Substitutions in a minibinder against a bacterial MarR-family regulator

The target was a bacterial DNA-binding transcriptional regulator of the MarR family.

Target sequence: METIIKTMQSSTPSASVSALEDHVGFWLRFVSNHVSGEFARQVEQRGVSVSDWVAMREMYRHEQSGAAELVSALGMTKGAVSKIVTRLQKKGLVARAPGVVDKRAQHLMLTPAGRALVPELAAIADRNDASCFASLSVAQRQSLMGMMQQIVQDRQLRQVPTE

Starting binder sequence: MSIKERYIRALRIFAFNMSEEDLERLEEEVREADDDDDAEEVLMRFFGYGGPAMMRRLLALAQ

Predicted complex (target, then binder):
């Protein structure tokens, strides 16, 4: 029978905790925050918030949106979504209409002004992304995107919150 | 503890991959928000899509 004897080193470790900078996640956070901050600044110059943009983009996908569907899609509270919708109505970008199936149900839709604005905000988003990653080559950006998409898929990170 | 203070505590627990400057800025904006619904928009502004839902999940786990 072989006995395994482990020899302990007498030295005291001075630092065994990795630096935050040793983690890819630390650098991802910096880049993500920069992209988000630059986008927020640019859309705010157009008189809308990031929240306004996200809500309008979701409504752009449909002729009409139910309020509950919009809350679910935005991943925000009902109160927050209600405030966003009210603000967009005051800006003339969103309107309420009776539902087709249930006239008591209020549905949301973009006004002609709102529907015209979404492609302009999307173009801002496209240019912001290109600008923020401009120091990388096209090949590097595609490789980075592919690696992040692989992790998102493998970990199922696009799952909709259920609670 | 106020709901805003719970958000700030959760941010410090779960935002360890954020620079101190960015975290201080985010905390200040959360403190200045009028209510929880306005704080949701702060989270959307800083983290983009999915930020508010992520924070609510983290608060539920931290309880």
């Amino acid at each position: 029978m072989e006995t395994i004897i482990k020899t302990m080193q007498s030295s005291t470790p001075s630092a065994s905790v990795s630096a935050l900078e040793d983690h890819v996640g630390f650098w991802l956070r910096f880049v993500s925050n920069h992209v988000s901050g630059e986008f927020a600044r640019q859309v705010e110059q157009r008189g809308v918030s990031v929240s306004d943009w996200v809500a309008m983009r979701e409504m752009y996908r449909h002729e009409q949106s139910g309020a509950a569907e919009l809350v679910s899609a935005l991943g925000m509270t009902k109160g927050a979504v209600s405030k966003i919708v009210t603000r967009l109505q005051k800006k003339g970008l969103v309107a309420r209409a009776p539902g087709v199936v249930d006239k008591r149900a209020q549905h949301l839709m973009l006004t002609p002004a709102g529907r015209a604005l979404v492609p302009e905000l999307a173009a801002i988003a496209d240019r912001n992304d290109a600008s923020c990653f401009a120091s990388l080559s096209v090949a590097q950006r595609q490789s980075l995107m592919g690696m992040m998409q692989q992790i998102v898929q493998d970990r199922q990170l696009r799952q909709v919150p259920t609670e | 503890m106020s709901i805003k203070e719970r958000y700030i505590r959760a941010l410090r627990i779960f935002a360890f991959n954020m620079s101190e400057e960015d975290l201080e800025r985010l905390e200040e904006e959360v403190r200045e928000a009028d209510d929880d619904d306005d704080a949701e928009e702060v989270l959307m502004r800083f983290f983009g899509y999915g930020g508010p839902a992520m924070m609510r999940r983290l608060l539920a786990l931290a309880q």

All structures were predicted, and every effect comes from comparing computed interfaces rather than from measurement.

Step 1. D35E/D38E/R56D altered two binder aspartates salt-bridged to target K83 and an arginine hydrogen-bonded to the target's G75 backbone. The predicted effect on binding was unfavorable. No reliable pose emerged. Longer acids may have fitted K83 poorly, and aspartate cannot replace arginine as a hydrogen-bond donor.

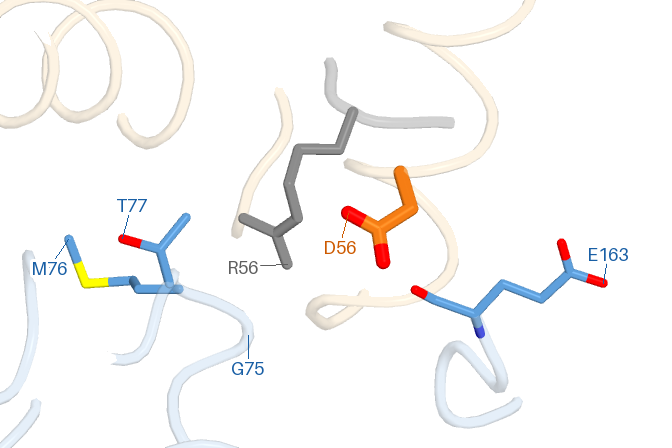
R56D overlaid on the earlier pose near target G75, M76 and T77, with the old side chain gray, the new one orange and target residues blue. Here and below, any dashes link polar atoms that lie close in one sampled model; the text follows the consensus of the predictions, so the two can differ.

Step 2. D22N/F47Y changed a helix 2 aspartate hydrogen-bonded to target N33 and a helix 3 phenylalanine that grazed target R29 and S36. Carrying both, the binder was predicted to be impaired relative to the reference, still the starting design. It could not be placed confidently, leaving the cause unclear.

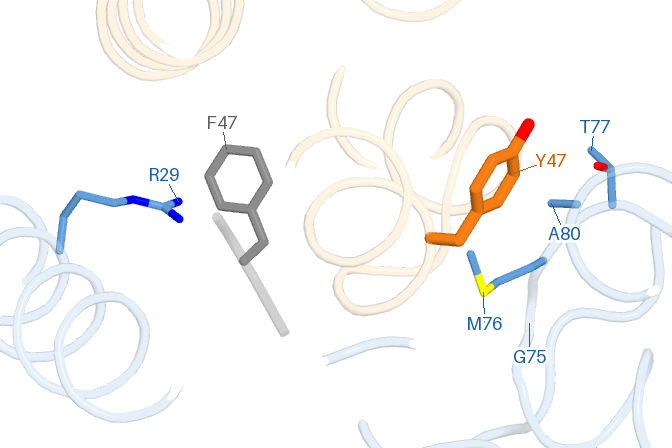
F47Y overlaid on the earlier pose, with target R29, M76 and T77.

Step 3. N17D/D22E replaced a loop asparagine lying against target F26 and the aspartate bonded to target N33. Neither variant nor reference was clearly the better predicted binder, and the reference was kept. In a shifted pose, D17 met target F30 and bonded to N33, while E22 had no stable partner. One bond to N33 apparently stood in for another.

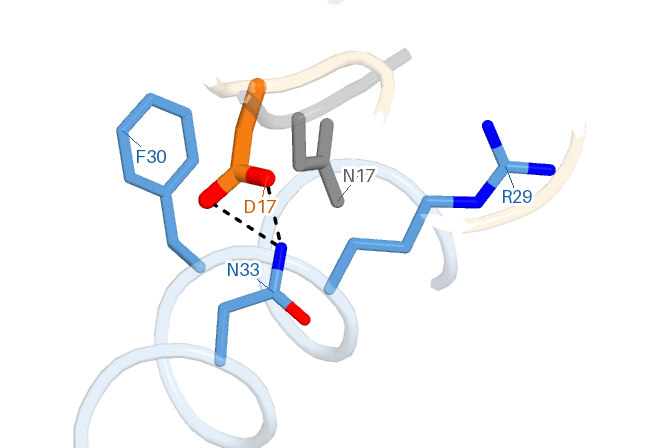
N17D with target R29, F30 and N33, the old binder overlaid on the new pose.

Step 4. I3R/S19P changed a helix 1 isoleucine without lasting target contact and a loop serine that brushed target F30. The modelled effect was strongly favorable, and the variant became the reference. The pose shifted, with P19 packing against target F26 and F30 and R3 just reaching target T77. Proline plausibly suited the aromatic patch and stiffened the loop, although its contribution was not isolated.

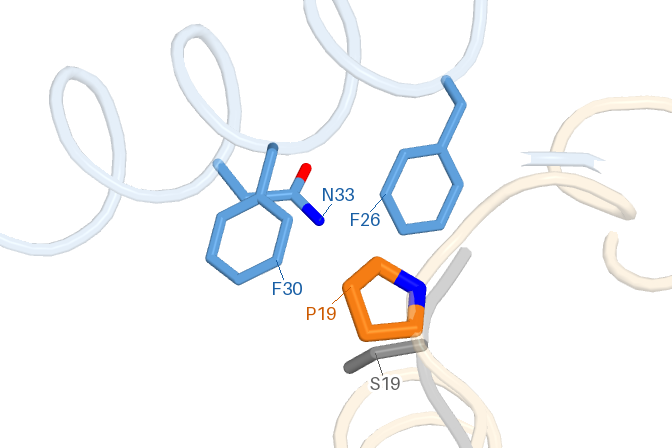
S19P beside target F26, F30 and N33.

Step 5. P19W/E40V replaced that proline and a helix 3 glutamate that packed against target M76, T77 and A80 and bonded to the T77 side chain and backbone. Predicted binding was weaker than for the reference. W19 retained both phenylalanine contacts, but V40 kept only M76 and A80. Valine's inability to hydrogen-bond to T77 probably contributed.

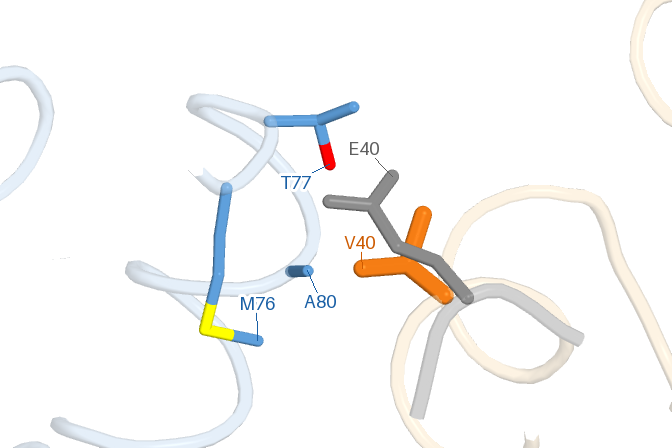
E40V beside target M76, T77 and A80.

Step 6. F16H/E40R changed a loop residue with no consistent target contact and the glutamate bonded to target T77. Of the two designs, the reference was the better predicted binder. The pose moved, H16 found no partner, and R40 only skimmed target G75 and M76. Arginine presumably could not take over glutamate's role as a hydrogen-bond acceptor.

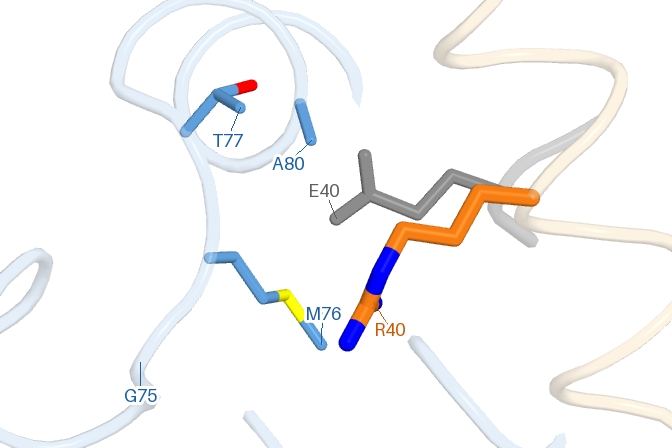
E40R near target G75, M76 and T77.

Step 7. M44Y/P52N replaced a helix 3 methionine resting on target S51, V54 and M76 and a helix 4 proline against target A73 and L74. The computed effect was unfavorable. Y44 and N52 added hydrogen bonds to the target backbone at L74 and A73, respectively, while binder N17, E40 and R57 each lost a contact. These exchanges do not clearly explain the result.

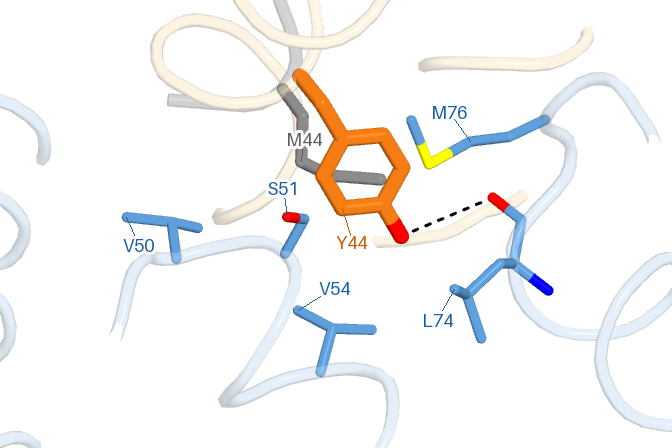
M44Y among target S51, V54, L74 and M76.

Step 8. D35A/E40R/E41A removed three binder acids: D35 paired with target K83, E40 bonded to target T77, and E41 engaged target S51, I84 and R87. The variant was predicted to be greatly impaired. No dependable pose was found, consistent with a loss of charge complementarity to this basic surface.

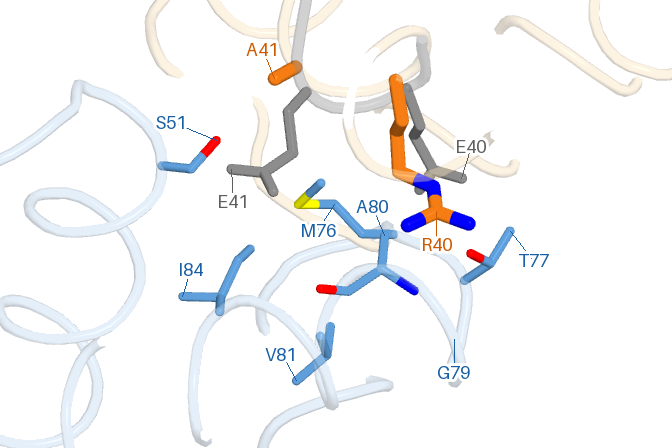
E41A/E40R overlaid on the earlier pose, with target S51, T77 and I84.

Step 9. A15L/F16P/M18E changed three loop residues, of which A15 grazed target R29, F16 had no firm contact and M18 packed against R29. The variant was by far the better predicted binder and became the reference. E18 kept the packing, added a salt bridge to R29 and bonded to target N33, while L15 and P16 made only marginal contact. Binder R3 also gained a bond to target T77. The new charge pair is the likeliest explanation, though E18 was not tested alone.

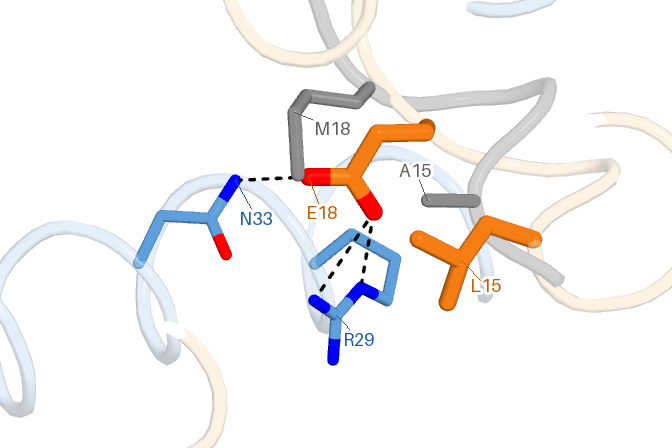
M18E/A15L beside target R29 and N33.

Step 10. E41R/F47W/P52I altered the glutamate paired with target R87, a phenylalanine brushing target S36 and the proline now against target V54 and L74. The predicted effect was strongly unfavorable. The complex had no trustworthy pose. Repulsion between binder R41 and target R87 was one plausible cause.

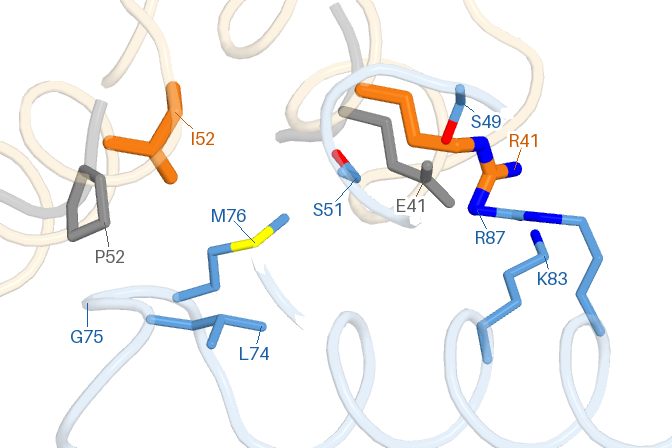
E41R/P52I overlaid on the earlier pose, with target S51, L74 and R87.

Step 11. P19L/E41F replaced the proline on target F26 and F30 and the glutamate engaging target S51, I84 and R87. Modelled binding fell far below that of the reference. L19 added contact with target R29, and F41 spread across target M76, A80, K83, I84 and R87. Broader packing apparently did not compensate for the lost salt bridge and S51 hydrogen bond.

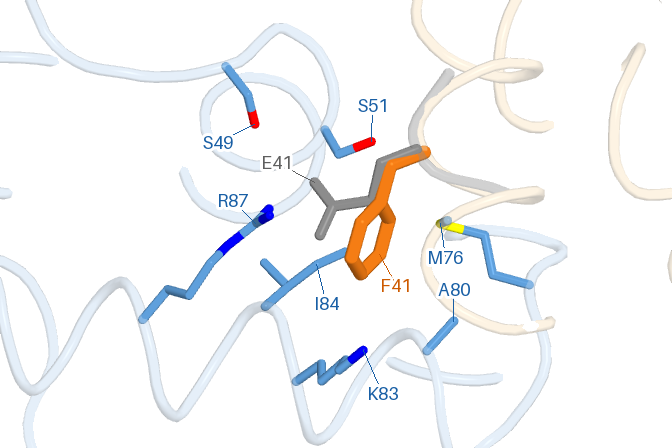
E41F among target S51, K83, I84 and R87.

Step 12. N17R/L59V changed the asparagine now against target G25 and a helix 4 leucine against target M76. The reference was much the better predicted binder. R17 and V59 made only glancing contact with target R29 and G75, respectively, and binder E18 and M44 lost some packing. Arginine may have been unwelcome beside R29, and valine too short to reach M76.

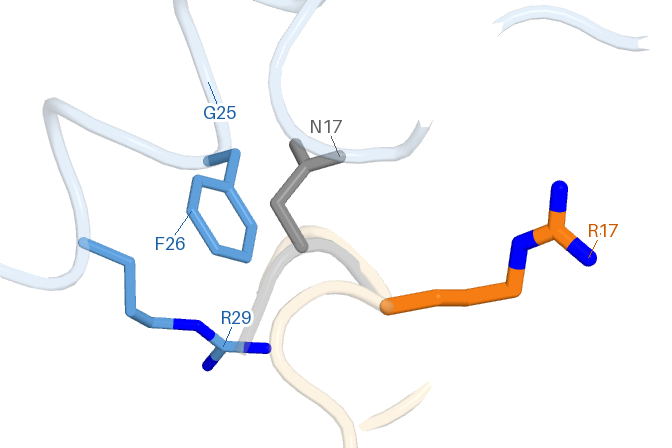
N17R near target G25, F26 and R29.

Step 13. N17S/P19F replaced the loop residues lying against target G25 and the target F26/F30 pair, respectively. The computed effect was unfavorable. S17 made no sustained contact, F19 exchanged F30 for target R29, and binder E18 lost its hold on R29 and target N33. The substitutions probably disturbed the loop geometry that positioned E18.

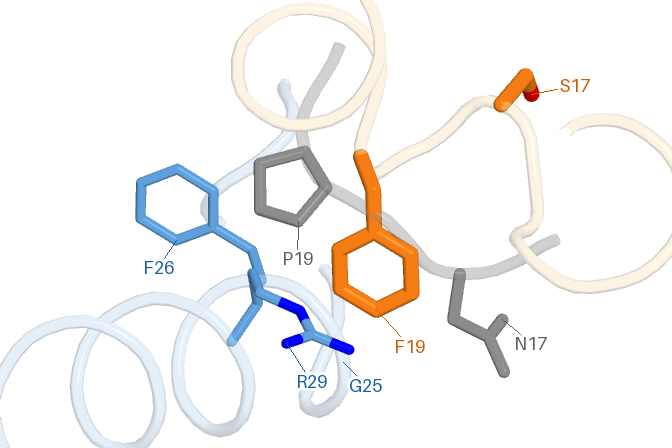
P19F/N17S with target G25, F26 and R29, the old binder overlaid on the new pose.

Step 14. E18D/E40R/E41D changed three glutamates whose target partners included R29, T77 and R87, respectively. The variant was predicted to be severely impaired, and no convincing pose was obtained. Aspartate may have been too short for the salt bridges, but E40R, common to two earlier weaker variants, confounded that reading.

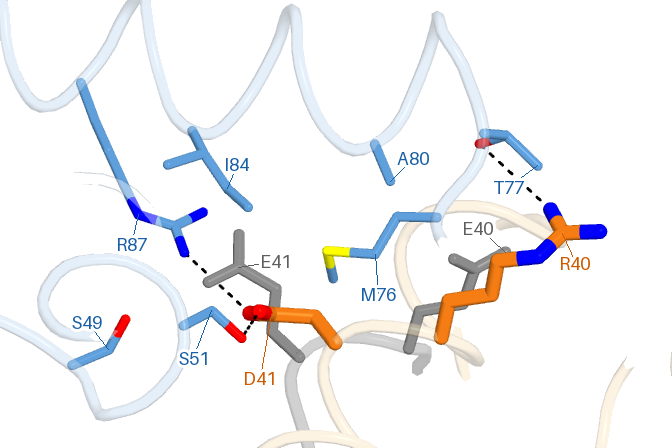
E41D/E40R with target S51, T77 and R87.

Step 15. N17M/F46E replaced the asparagine on target G25 and a helix 3 phenylalanine against target N33. Prediction favored the reference by a wide margin. M17 packed against target H23 and F26, and E46 formed a salt bridge with target R29, but binder R3, P19 and R56 each lost a contact. Burying a charge in place of an aromatic ring may have cost more than the bridge returned.

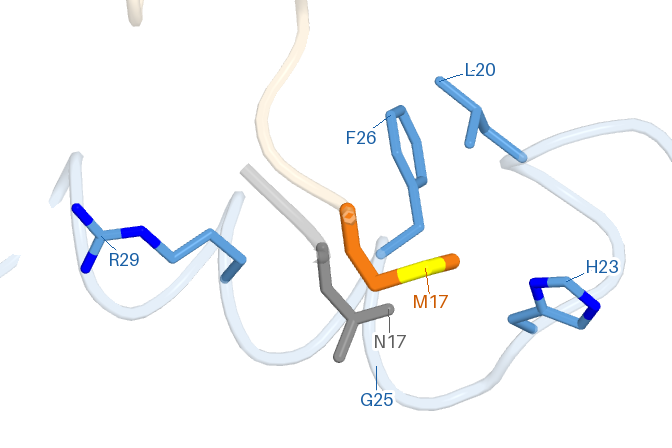
N17M near target H23, G25 and F26.

Step 16. E18M/D22E/D37G changed the glutamate bound to target R29 and N33, the aspartate also bonded to N33, and a helix 3 aspartate against target G79 and A80. The modelled effect was strongly unfavorable. E22 kept its bond, but M18 retained only R29 packing, and G37 scarcely met A80. The lost polar contacts, and perhaps glycine's loosening of the helix, were likely causes.

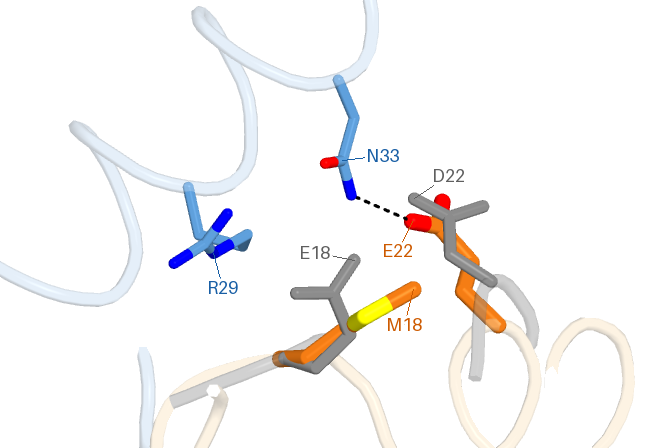
E18M/D22E beside target R29 and N33.

Step 17. E40F/R56K replaced the glutamate bonded to target T77 and an arginine bonded to the target backbone at S72 and A73. Predicted binding was greatly impaired. F40 packed against target G75, M76, T77 and A80 without hydrogen bonding, and K56 kept only the A73 bond. Packing again seemed a poor replacement for polar contacts.

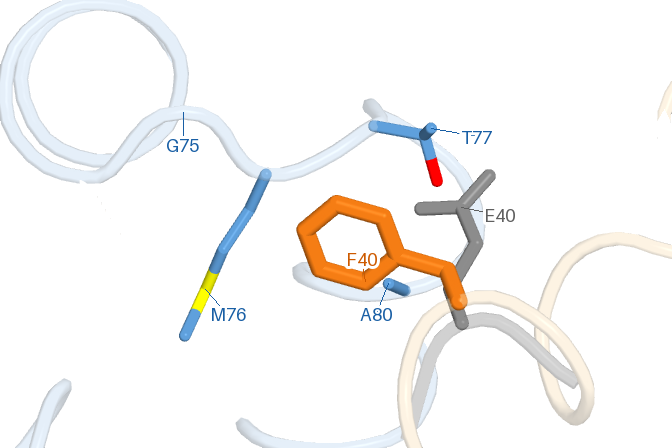
E40F against target G75, M76, T77 and A80.

Step 18. D37R/P52L changed the aspartate bonded to the target's A80 backbone and the proline against target V54 and L74. The reference was predicted to bind far better. The variant's placement was uncertain, possibly because R37 brought positive charge close to target K83.

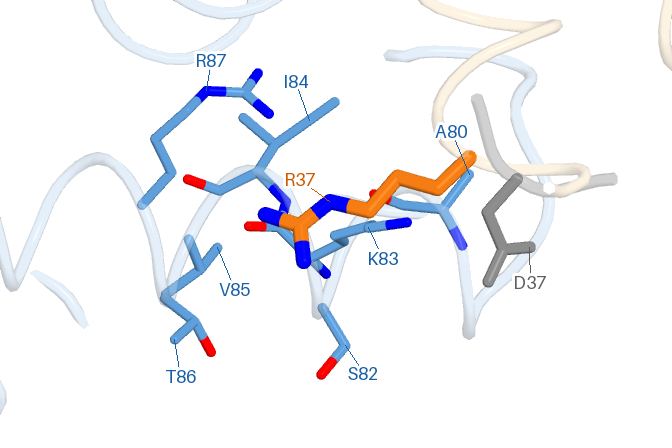
D37R overlaid on the earlier pose, with target A80, K83 and R87.

The best design came from step 9, carried I3R/A15L/F16P/M18E/S19P, and was predicted to bind far better than the starting design, with a confidently modelled interface.

Final binder sequence: MSRKERYIRALRIFLPNEPEEDLERLEEEVREADDDDDAEEVLMRFFGYGGPAMMRRLLALAQ

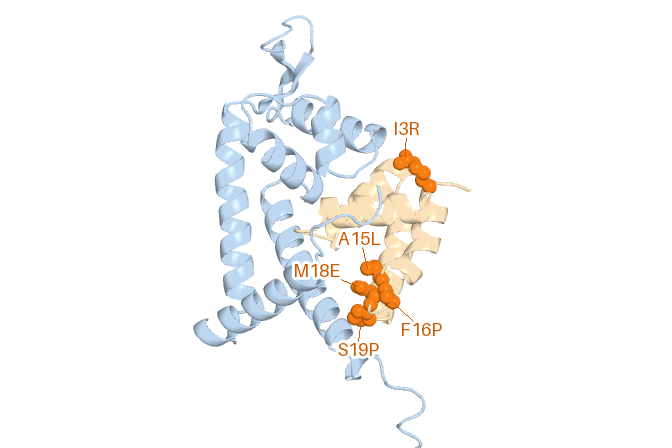
The final complex, with the target pale blue, the binder pale orange and side chains that differ from the start as orange spheres.

Because substitutions were always combined, preferences at single positions remain inferences. The predictions favored acids facing the target's basic and polar residues: binder E18 at R29 and N33, D35 and D38 at K83, D37 at the A80 backbone, E40 at T77, and E41 at S51 and R87. They also favored a compact proline at binder position 19 against target F26 and F30, with N17 retained nearby. Binder M44, P52 and L59 supplied nonpolar packing around target V54, L74 and M76, while R56 donated hydrogen bonds to the target backbone. Variants predicted to bind less well included all those with arginine at 37, 40 or 41, hydrophobic residues at 40 or 41, bulkier residues at 19, or proline removed from 52. Added packing was not favored when it came at the expense of these salt bridges and hydrogen bonds.